Swapping side chains in a nanobody against a NusG-like domain: what helps at each position

The surface this binder covers is a patch of strands and loops on a NusG-like N-terminal domain from Alphaproteobacteria, and it is rich in aromatic side chains. The binder is a nanobody (VHH). Every statement about binding here comes from computed structure models, not from measurements.

Target sequence: MVVSSDTSKWYVVHCHSGFEKKVADAIMDEAKKVELEDFINEVSVPTQAVVEVRRGVRVNSEKKFFPGYVLVKMVMNDDTWHLVRDIPKVSNF
Starting binder sequence: EVQLVESGGGLVQPGGSLRLSCAASGYTFSRILLGWYRQAPGKGREFVAAIGPGGGPTYADSVKGRFTISRDNSKNTVYLQMNSLRAEDTAVYYCAALPVDLPSSLYWGQGTQVTVSS

This is the structural model for those sequences.
């Protein structure tokens, strides 16, 4: 718990364009399943908030800003590395 | 603060080539996710290409096979090699930067004009 906070760093995950949210969700879901959630602190899909008009109503939405990339704050070790690398649609880590 | 300066734009004939450069400063270059966007008159800003600290470029479908993004960490510079240029590539091209350690902090350059015309 405390160790993960002191040694966590941000890493770049390259994935198939269009799968960023699915990859981000899968990283967090798998971390819970294998009890690595203390070592995987945060997952971020780079987006920019955009106001759209749909059916005459203003709607806040998010547009993916760097397609193909997901950012992960985590402790790097063999277990977390394999967890992320083995997520479907991850190309490089 | 990240500062981004684009260069290399200009006027070129269809089928020609240009190489854009973007010099980055104010942050550890090896920790920046870099990209190129473009905006044609009357249109929204459109993704062109991105490249991470370890490589692994991503391209928009409209430029795959014609454009190559690259980075030179010794010069703190990202490049966009544009080949087989078409009239529809005419736009202001913007460099964009996302410091990996500040994933909500997006920075933009002021842009460089690319015009593809006979």
């Amino acid at each position: 718990m405390v160790v993960s906070s002191d040694t966590s760093k941000w890493y770049v995950v390259h994935c198939h364009s269009g799968f960023e949210k699915k990859v981000a969700d899968a990283i967090m879901d798998e971390a819970k399943k294998v009890e690595l959630e203390d070592f995987i602190n945060e997952v971020s899909v780079p987006t920019q908030a955009v106001v759209e008009v749909r059916r005459g109503v203003r709607v806040n939405s998010e547009k993916k800003f760097f397609p193909g990339y997901v950012l992960v704050k985590m402790v790097m070790n063999d277990d977390t590395w394999h967890l992320v690398r083995d997520i479907p649609k991850v190309s490089n880590f | 603060e990240v500062q981004l300066v684009e260069s290399g734009g200009g006027l070129v004939q269809p089928g020609g080539s240009l190489r854009l450069s973007c010099a980055a400063s104010g942050y550890t270059f090896s920790r920046i996710l870099l990209g190129w966007y473009r905006q044609a008159p009357g249109k929204g800003r459109e993704f062109v290409a991105a490249i991470g600290p370890g490589g692994g470029p991503t391209y928009a479908d409209s430029v795959k096979g014609r454009f190559t993004i690259s980075r030179d960490n010794s010069k703190n510079t990202v490049y966009l090699q544009m080949n087989s240029l078409r009239a529809e590539d005419t736009a202001v091209y913007y460099c964009a930067a996302l410091p990996v350690d500040l994933p909500s902090s997006l920075y933009w350059g002021q842009g460089t004009q690319v015009t593809v015309s006979s």

Residues are numbered sequentially along each chain as shown, so antibody numbering schemes do not apply.

On the target, W10, V12, H14 and Y69 lie in strands, while P46, F65, F66 and P67 lie in loops. Most of these are greasy or aromatic, but the strands and loops also expose backbone groups that can hydrogen-bond. The starting binder uses both features. From CDR1, R31 bonds through its side chain to the backbone of W10, and L33 sits against F66 and Y69. In CDR2, the backbones of G52 and G56 bond to Y69, and T58 reaches P67. In CDR3, L98, V100, P103 and L106 supply greasy contacts, helped by framework residues Y37, F47 and W108. Each step below is compared with the baseline, meaning the best design so far.

1. The first swap is G52V, in CDR2. It scores below the baseline, which stays as it was. G52 has no side chain and bonds to the target's Y69 through its backbone. V52 gives up that bond and leans on V12 and Y69 instead. Nearby, P53 loses its contact with V12 and G56 loses its backbone bond to H14. Probably the added greasy contact does not repay the lost hydrogen bonds.

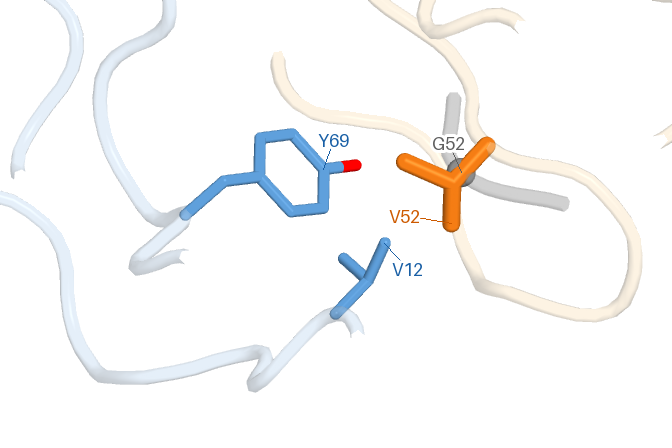
Close-up of G52V, with the old side chain in gray, the new one in orange and the target's V12 and Y69 in blue. Dashes in these pictures mark polar contacts in a single prediction; the discussion ignores those that don't recur across predictions.

2. T58L/D101F pairs a CDR2 swap with a CDR3 swap. Predicted affinity decreases sharply, and the baseline is kept. T58 bonds through its side chain to the backbone of the target's P67 and also rests against that proline, while D101 only grazes W10. The model does not settle on a reliable placement for the variant, so there are no new contacts to read. Leucine cannot make threonine's side-chain hydrogen bond, which may contribute, but the two swaps are not separated.

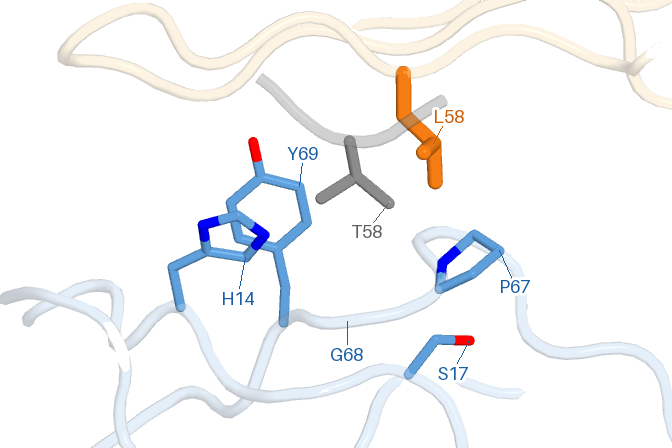
Close-up of T58L, with the target's H14, S17, P67, G68 and Y69.

3. G52M returns to the CDR2 glycine with a longer, flexible side chain. It scores level with the baseline, which is not replaced. M52 touches the target's V12, H14 and Y69, but the backbone bond from position 52 to Y69 goes, as do P53's contact with V12 and G56's bond to H14. This time T58 gains contact with Y69, along with hydrogen bonds from both its backbone and its side chain. Those gains plausibly offset the losses, which would explain why methionine fares better than valine here.

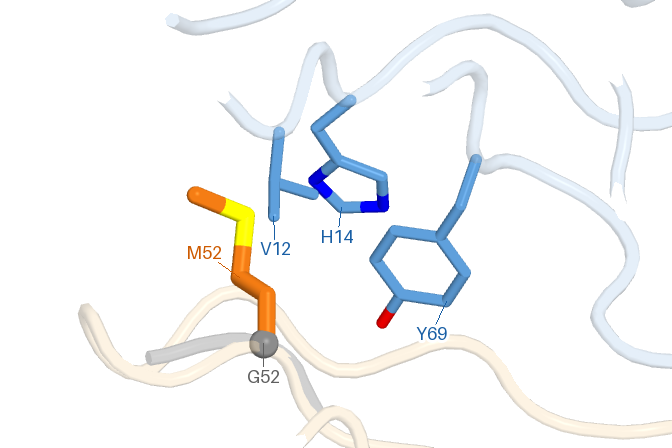
Close-up of G52M, with the target's V12, H14 and Y69.

4. A50K puts a lysine at the base of CDR2. Predicted affinity decreases by a large margin, so the baseline stands. A50 is a small side chain resting against the target's F66. The lysine variant has no dependable modelled placement, so its contacts cannot be described. A long, positively charged chain is likely a poor replacement for a small greasy one facing a phenylalanine.

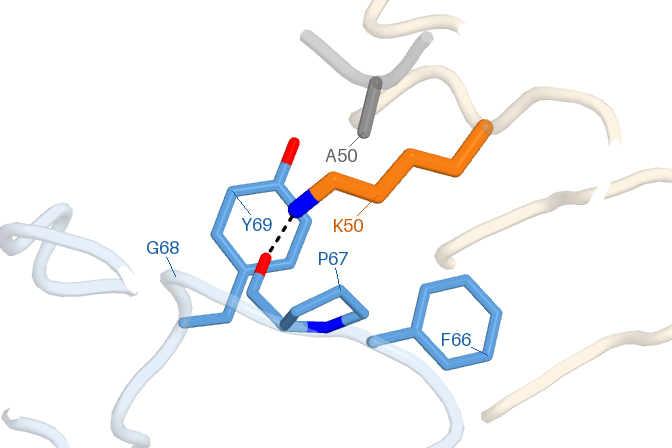
Close-up of A50K, with the target's F66, P67, G68 and Y69.

5. G52W/D101Y places an aromatic residue in CDR2 and another in CDR3. The pair scores far below the baseline, which does not change. Before the swaps, G52 offers its backbone bond to the target's Y69 and D101 lies at the edge of W10. Afterwards the modelled placement is too uncertain to interpret. Tryptophan's bulk at a glycine position is a reasonable suspect, but D101Y could share the blame.

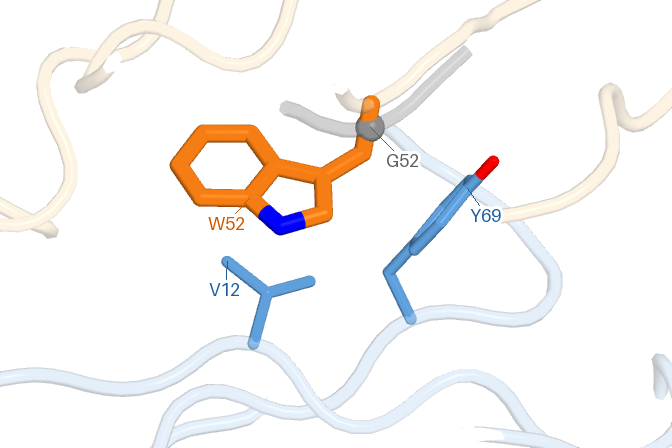
Close-up of G52W, with the target's V12 and Y69.

6. L33G/V100L trims a CDR1 side chain and lengthens a CDR3 one. Predicted affinity decreases greatly, and the baseline is retained. L33 covers the target's F66 and Y69, while V100 fills in against W10 and V12. The variant's placement is not reliable enough to show what replaces them. Glycine has no side chain with which to cover F66 and Y69, so that loss probably matters, though the effect of V100L is not isolated.

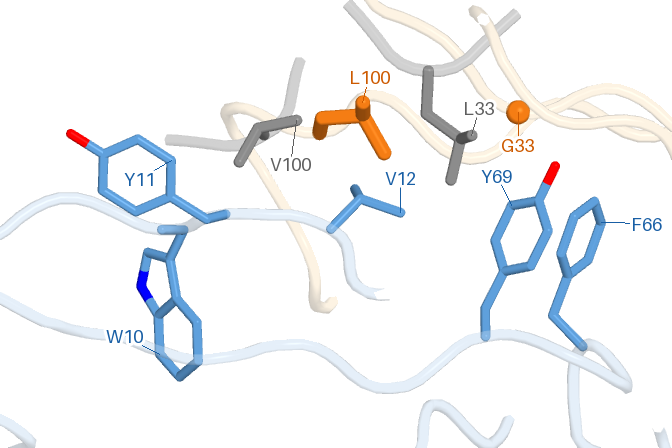
Close-up of V100L and L33G, with the target's W10, Y11, V12, F66 and Y69.

7. L106Q exchanges a greasy CDR3 residue for a polar one. It scores above the baseline and becomes the new baseline. L106 rests against the target's F65. Q106 keeps that contact and adds a side-chain hydrogen bond to the backbone of T47. Around it, Y37 gains a bond to Q48, F47 reaches F66 and L98 reaches F65. Glutamine likely suits this spot because it can satisfy a polar backbone group while still lying against the phenylalanine.

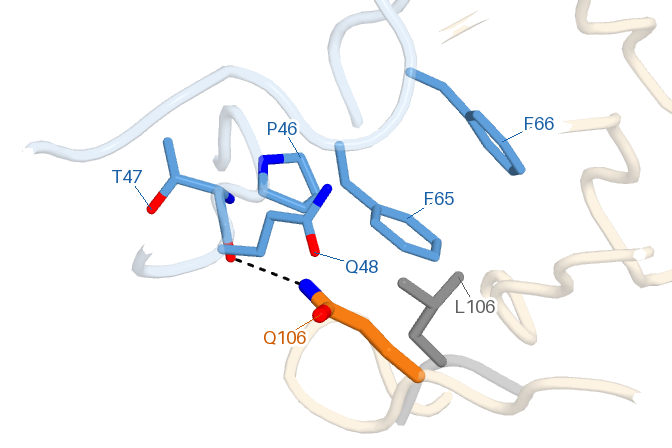
Close-up of L106Q, with the target's P46, T47, Q48, F65 and F66.

8. I51V/T58I alters two CDR2 positions, now on the L106Q background. Predicted affinity decreases, and the baseline remains. Position 51 only skims the target's Y69 before and after. At 58 the change is clear: T58 bonds to H14 and to the backbone of P67, whereas I58 makes neither bond and instead spreads over H14, P67, G68 and Y69. More greasy contact apparently does not make up for the lost hydrogen bonds, although I51V is not ruled out as a contributor.

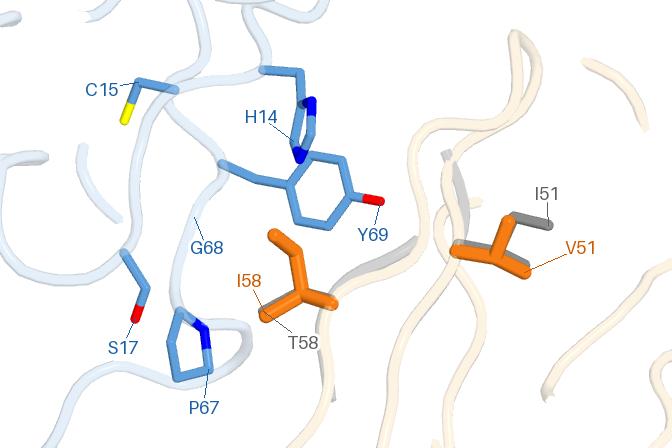
Close-up of T58I and I51V, with the target's H14, C15, S17, P67, G68 and Y69.

9. L98R brings a positive charge into CDR3. It scores far below the baseline, so L98 stays. R98 still touches the same target residues as L98 did, P46, F65 and F66, and even gains a side-chain hydrogen bond to the backbone of T47. The losses are in the surroundings: Y37 drops its bond to Q48, F47 leaves F66 and P103 leaves L71. A charge placed among greasy side chains is probably costly, and one new hydrogen bond does not cover it.

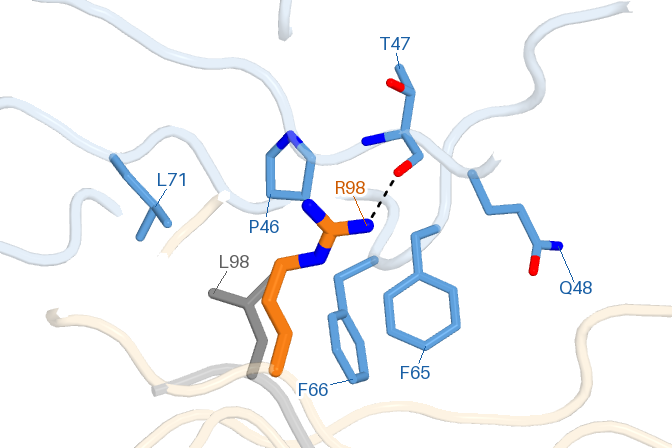
Close-up of L98R, with the target's P46, T47, Q48, F65, F66 and L71.

10. V100W installs a large aromatic side chain in CDR3. Predicted affinity decreases markedly, and the baseline holds. V100 sits against the target's V12. W100 adds contacts with W10 and L71 and a side-chain hydrogen bond to the backbone of W10, and D101 now touches W10 too. In exchange, R31 loses its bond to the backbone of W10, while Y37 and F47 both lose F66. The likely problem is size: the tryptophan gains contacts locally while established ones elsewhere disappear.

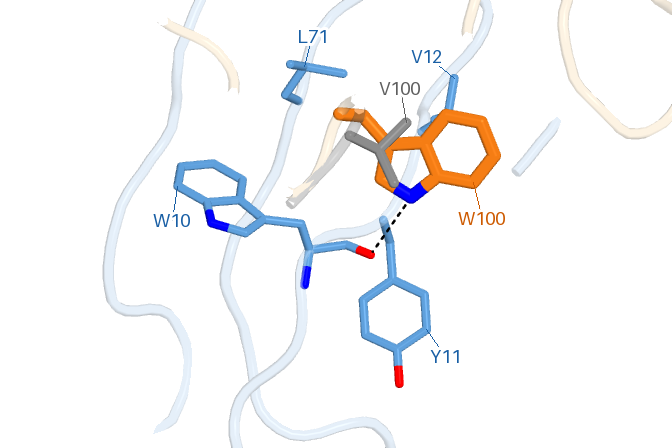
Close-up of V100W, with the target's W10, Y11, V12 and L71.

11. D101M replaces a negatively charged CDR3 residue with a greasy one. The variant scores below the baseline and is not carried forward. Both D101 and M101 make only marginal contact with the target's W10, and no other contact changes. The contacts therefore do not explain the drop.

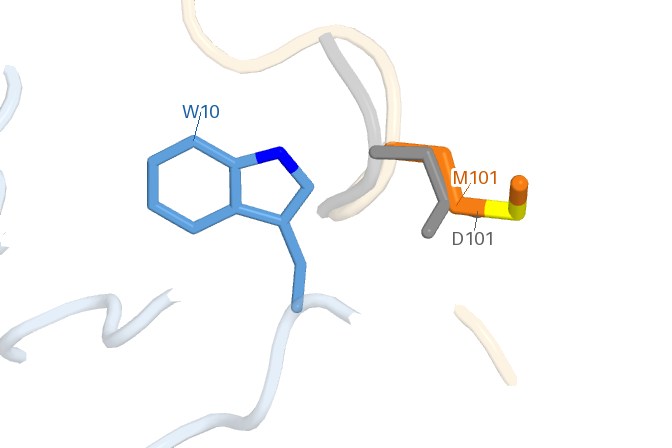
Close-up of D101M, with the target's W10.

12. L34D introduces a negative charge in CDR1. Predicted affinity decreases heavily, leaving the baseline in place. L34 lies at the fringe of the interface, just reaching the target's F66, and D34 does the same. Nothing in the contacts accounts for so large a fall, so the cause may lie within the binder itself, which these contacts cannot show.

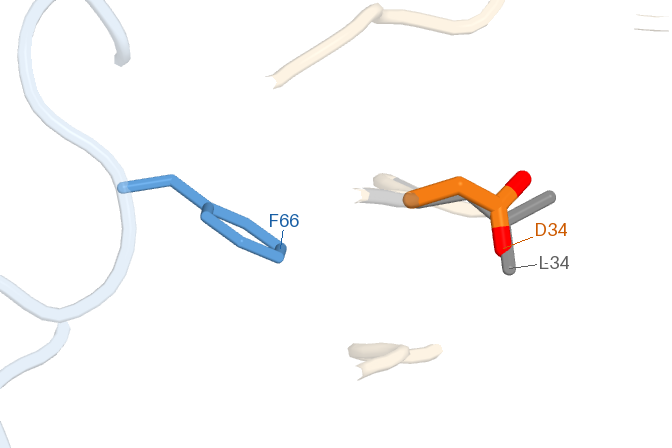
Close-up of L34D, with the target's F66.

13. G56T/P57F changes two neighbors in CDR2. Together they score above the baseline and are carried forward with L106Q. G56 bonds through its backbone to the target's H14 and Y69. T56 keeps the backbone bond to Y69, adds a side-chain bond to it, and rests against H14, Y69 and N92. P57 merely skirts H14 and Y69, while F57 forms backbone bonds to both. A50 loses a backbone bond to Y69. The extra hydrogen bonding probably helps, but this step cannot divide the gain between the two swaps.

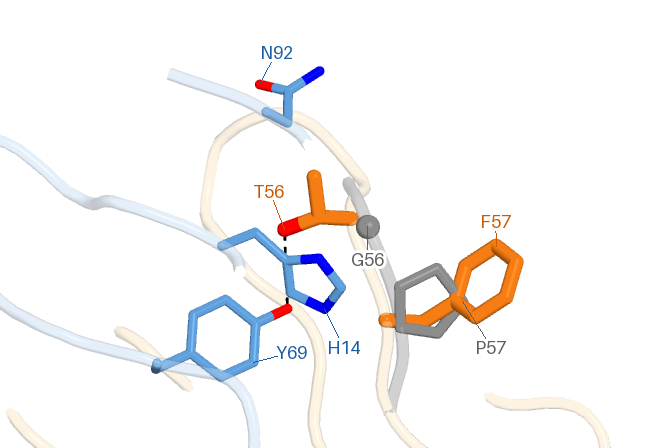
Close-up of G56T and P57F, with the target's H14, Y69 and N92.

14. T56S tests a smaller side chain at the position just changed. Predicted affinity is essentially unchanged, so T56 is kept. S56 retains the contacts with the target's H14 and Y69 and both hydrogen bonds to Y69, losing only the contact with N92. Serine and threonine share a hydroxyl group, which likely explains the tie and suggests that touching N92 adds little.

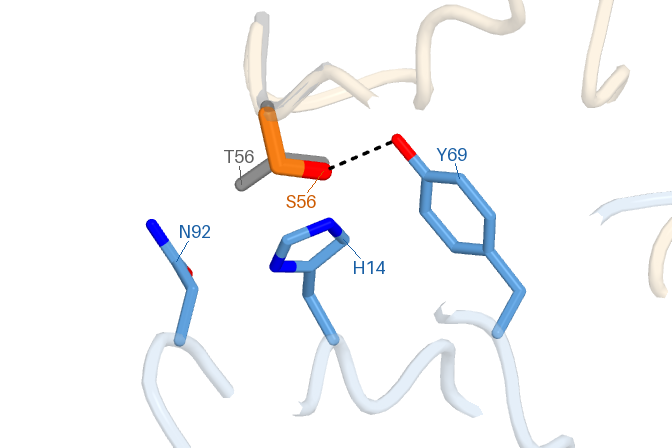
Close-up of T56S, with the target's H14, Y69 and N92.

15. L34E/P103S combines a CDR1 swap with a CDR3 swap. The double variant scores below the baseline, which goes forward unchanged. E34 still only brushes the target's F66, as L34 does. P103, however, rests against W10, S44 and L71, and S103 keeps no lasting contact with the target. Losing that greasy coverage may well hurt, but L34E could also contribute.

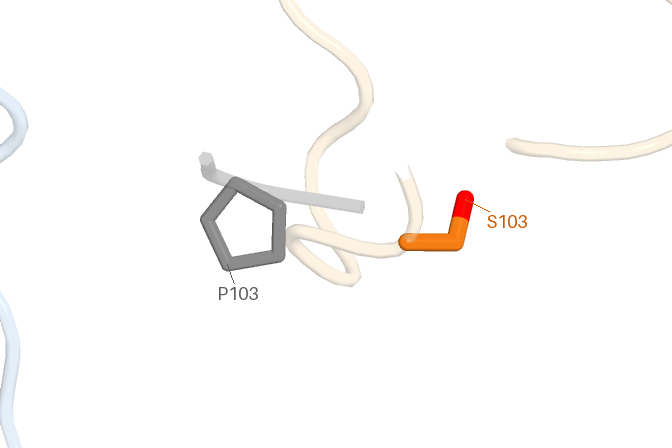
Close-up of P103S, with the old binder laid onto the new pose and no target residue close enough to be drawn.

16. R31K/T56V changes CDR1 and CDR2 together. Predicted affinity decreases strongly, and the baseline is unaltered. R31's side-chain bond to the backbone of the target's W10 vanishes, and K31 finds no stable partner. V56 keeps its backbone bond to Y69 and its contacts with H14 and N92, but loses the side-chain bond and the contact with Y69. F57 also loses its backbone bond to Y69, while D101 gains contact with W10. Valine has no hydroxyl to replace threonine's, a probable part of the cost, but the share due to R31K is unknown.

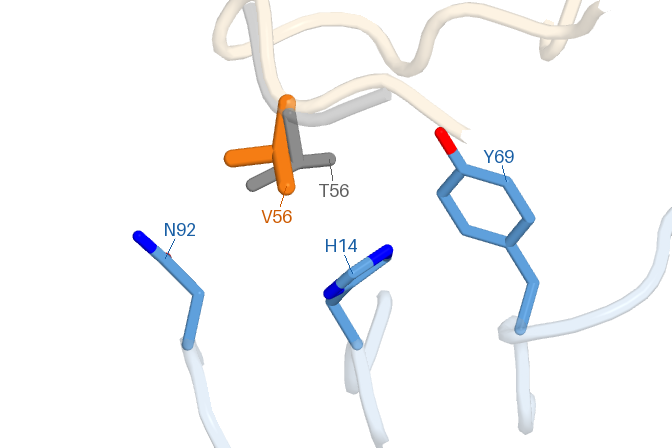
Close-up of T56V, with the target's H14, Y69 and N92.

17. T58V/D101I makes two polar positions greasy. The pair scores far below the baseline, and neither swap is adopted. T58 bonds through its side chain to the target's H14 and to the backbone of P67, and D101 lies beside W10 with little contact. The variant's modelled placement is too unsure to supply new contacts. Valine is close to threonine in size but cannot make its side-chain hydrogen bonds, a likely factor, with D101I still entangled in the result.

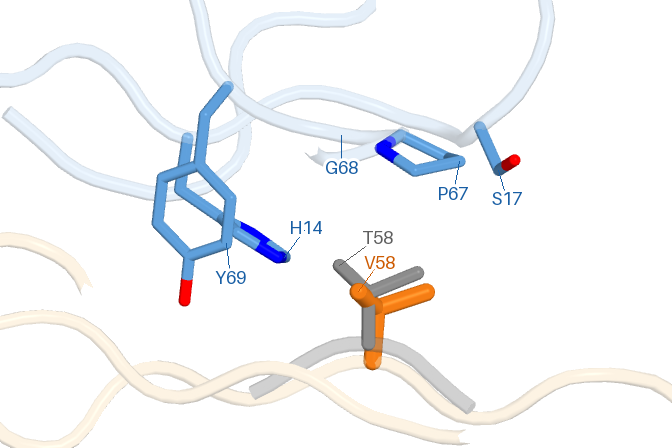
Close-up of T58V, with the variant laid onto the earlier design's pose and the target's H14, S17, P67, G68 and Y69.

18. L34Y/T56Q puts larger side chains into CDR1 and CDR2. Predicted affinity decreases severely, and the baseline is kept. Y34 remains at the margin of the target's F66. Q56 holds H14, N92 and the backbone bond to Y69, but loses the side-chain bond and the contact with Y69. Y37 and F47 both lose F66, and F57 loses its backbone bond to Y69. Glutamine is polar but longer than threonine, so size may be the trouble at 56, though L34Y is not excluded.

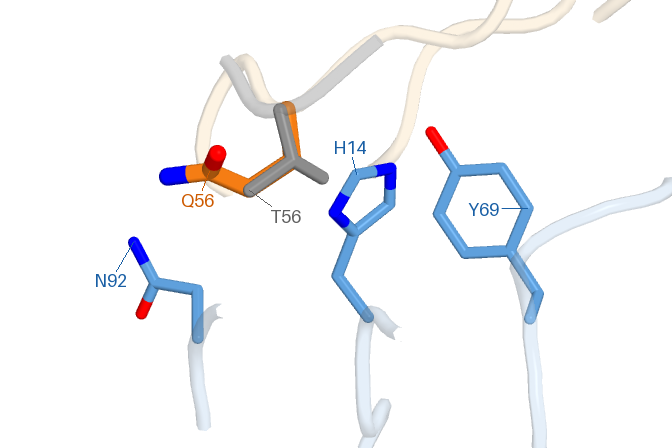
Close-up of T56Q, with the target's H14, Y69 and N92.

The best design overall is therefore the starting binder with G56T, P57F and L106Q, and its predicted affinity is far above that of the start.

Final binder sequence: EVQLVESGGGLVQPGGSLRLSCAASGYTFSRILLGWYRQAPGKGREFVAAIGPGGTFTYADSVKGRFTISRDNSKNTVYLQMNSLRAEDTAVYYCAALPVDLPSSQYWGQGTQVTVSS

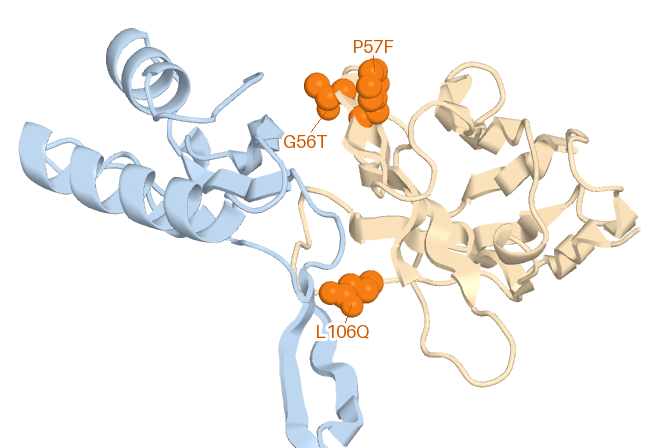
The whole final complex, with the target in pale blue, the binder in pale orange and the side chains that differ from the start as orange spheres.

What does this target want from a binder? The predictions favor greasy side chains of moderate size over its aromatic patch, with hydrogen bonds around them. L98 against P46, F65 and F66 should stay greasy and uncharged. V100, against W10 and V12, is best left as valine: tryptophan costs a lot, and leucine was tried only alongside L33G. L33 and P103 appear to give useful cover, but each was changed only as part of a pair.

Hydrogen bonding is the second theme. At 106, the predictions favor a side chain that can bond to the backbone of T47 and still lie against F65, as glutamine does. At 56, a small hydroxyl side chain looks best, with threonine and serine equivalent; valine and glutamine both coincide with losses, though each came with another swap. At 58, keep threonine: leucine, isoleucine and valine all fall short, always in company, and all lack its hydrogen-bonding group. F57 arrived together with T56, so its own value is unproven. R31 bonds to the backbone of W10, and lysine did not keep that bond in the one pair that tested it.

Some positions call for restraint. At 52, glycine is a safe choice: methionine ties, valine loses, and tryptophan fails in a pair. A50 should stay small and uncharged. L34 and D101 touch the target only slightly, yet every variant containing a swap at either one scores lower, for reasons the contacts do not reveal. The general lesson is that a new contact is worth having only if the existing network survives it. R98 and W100 both gain a hydrogen bond, and both still score far below the baseline.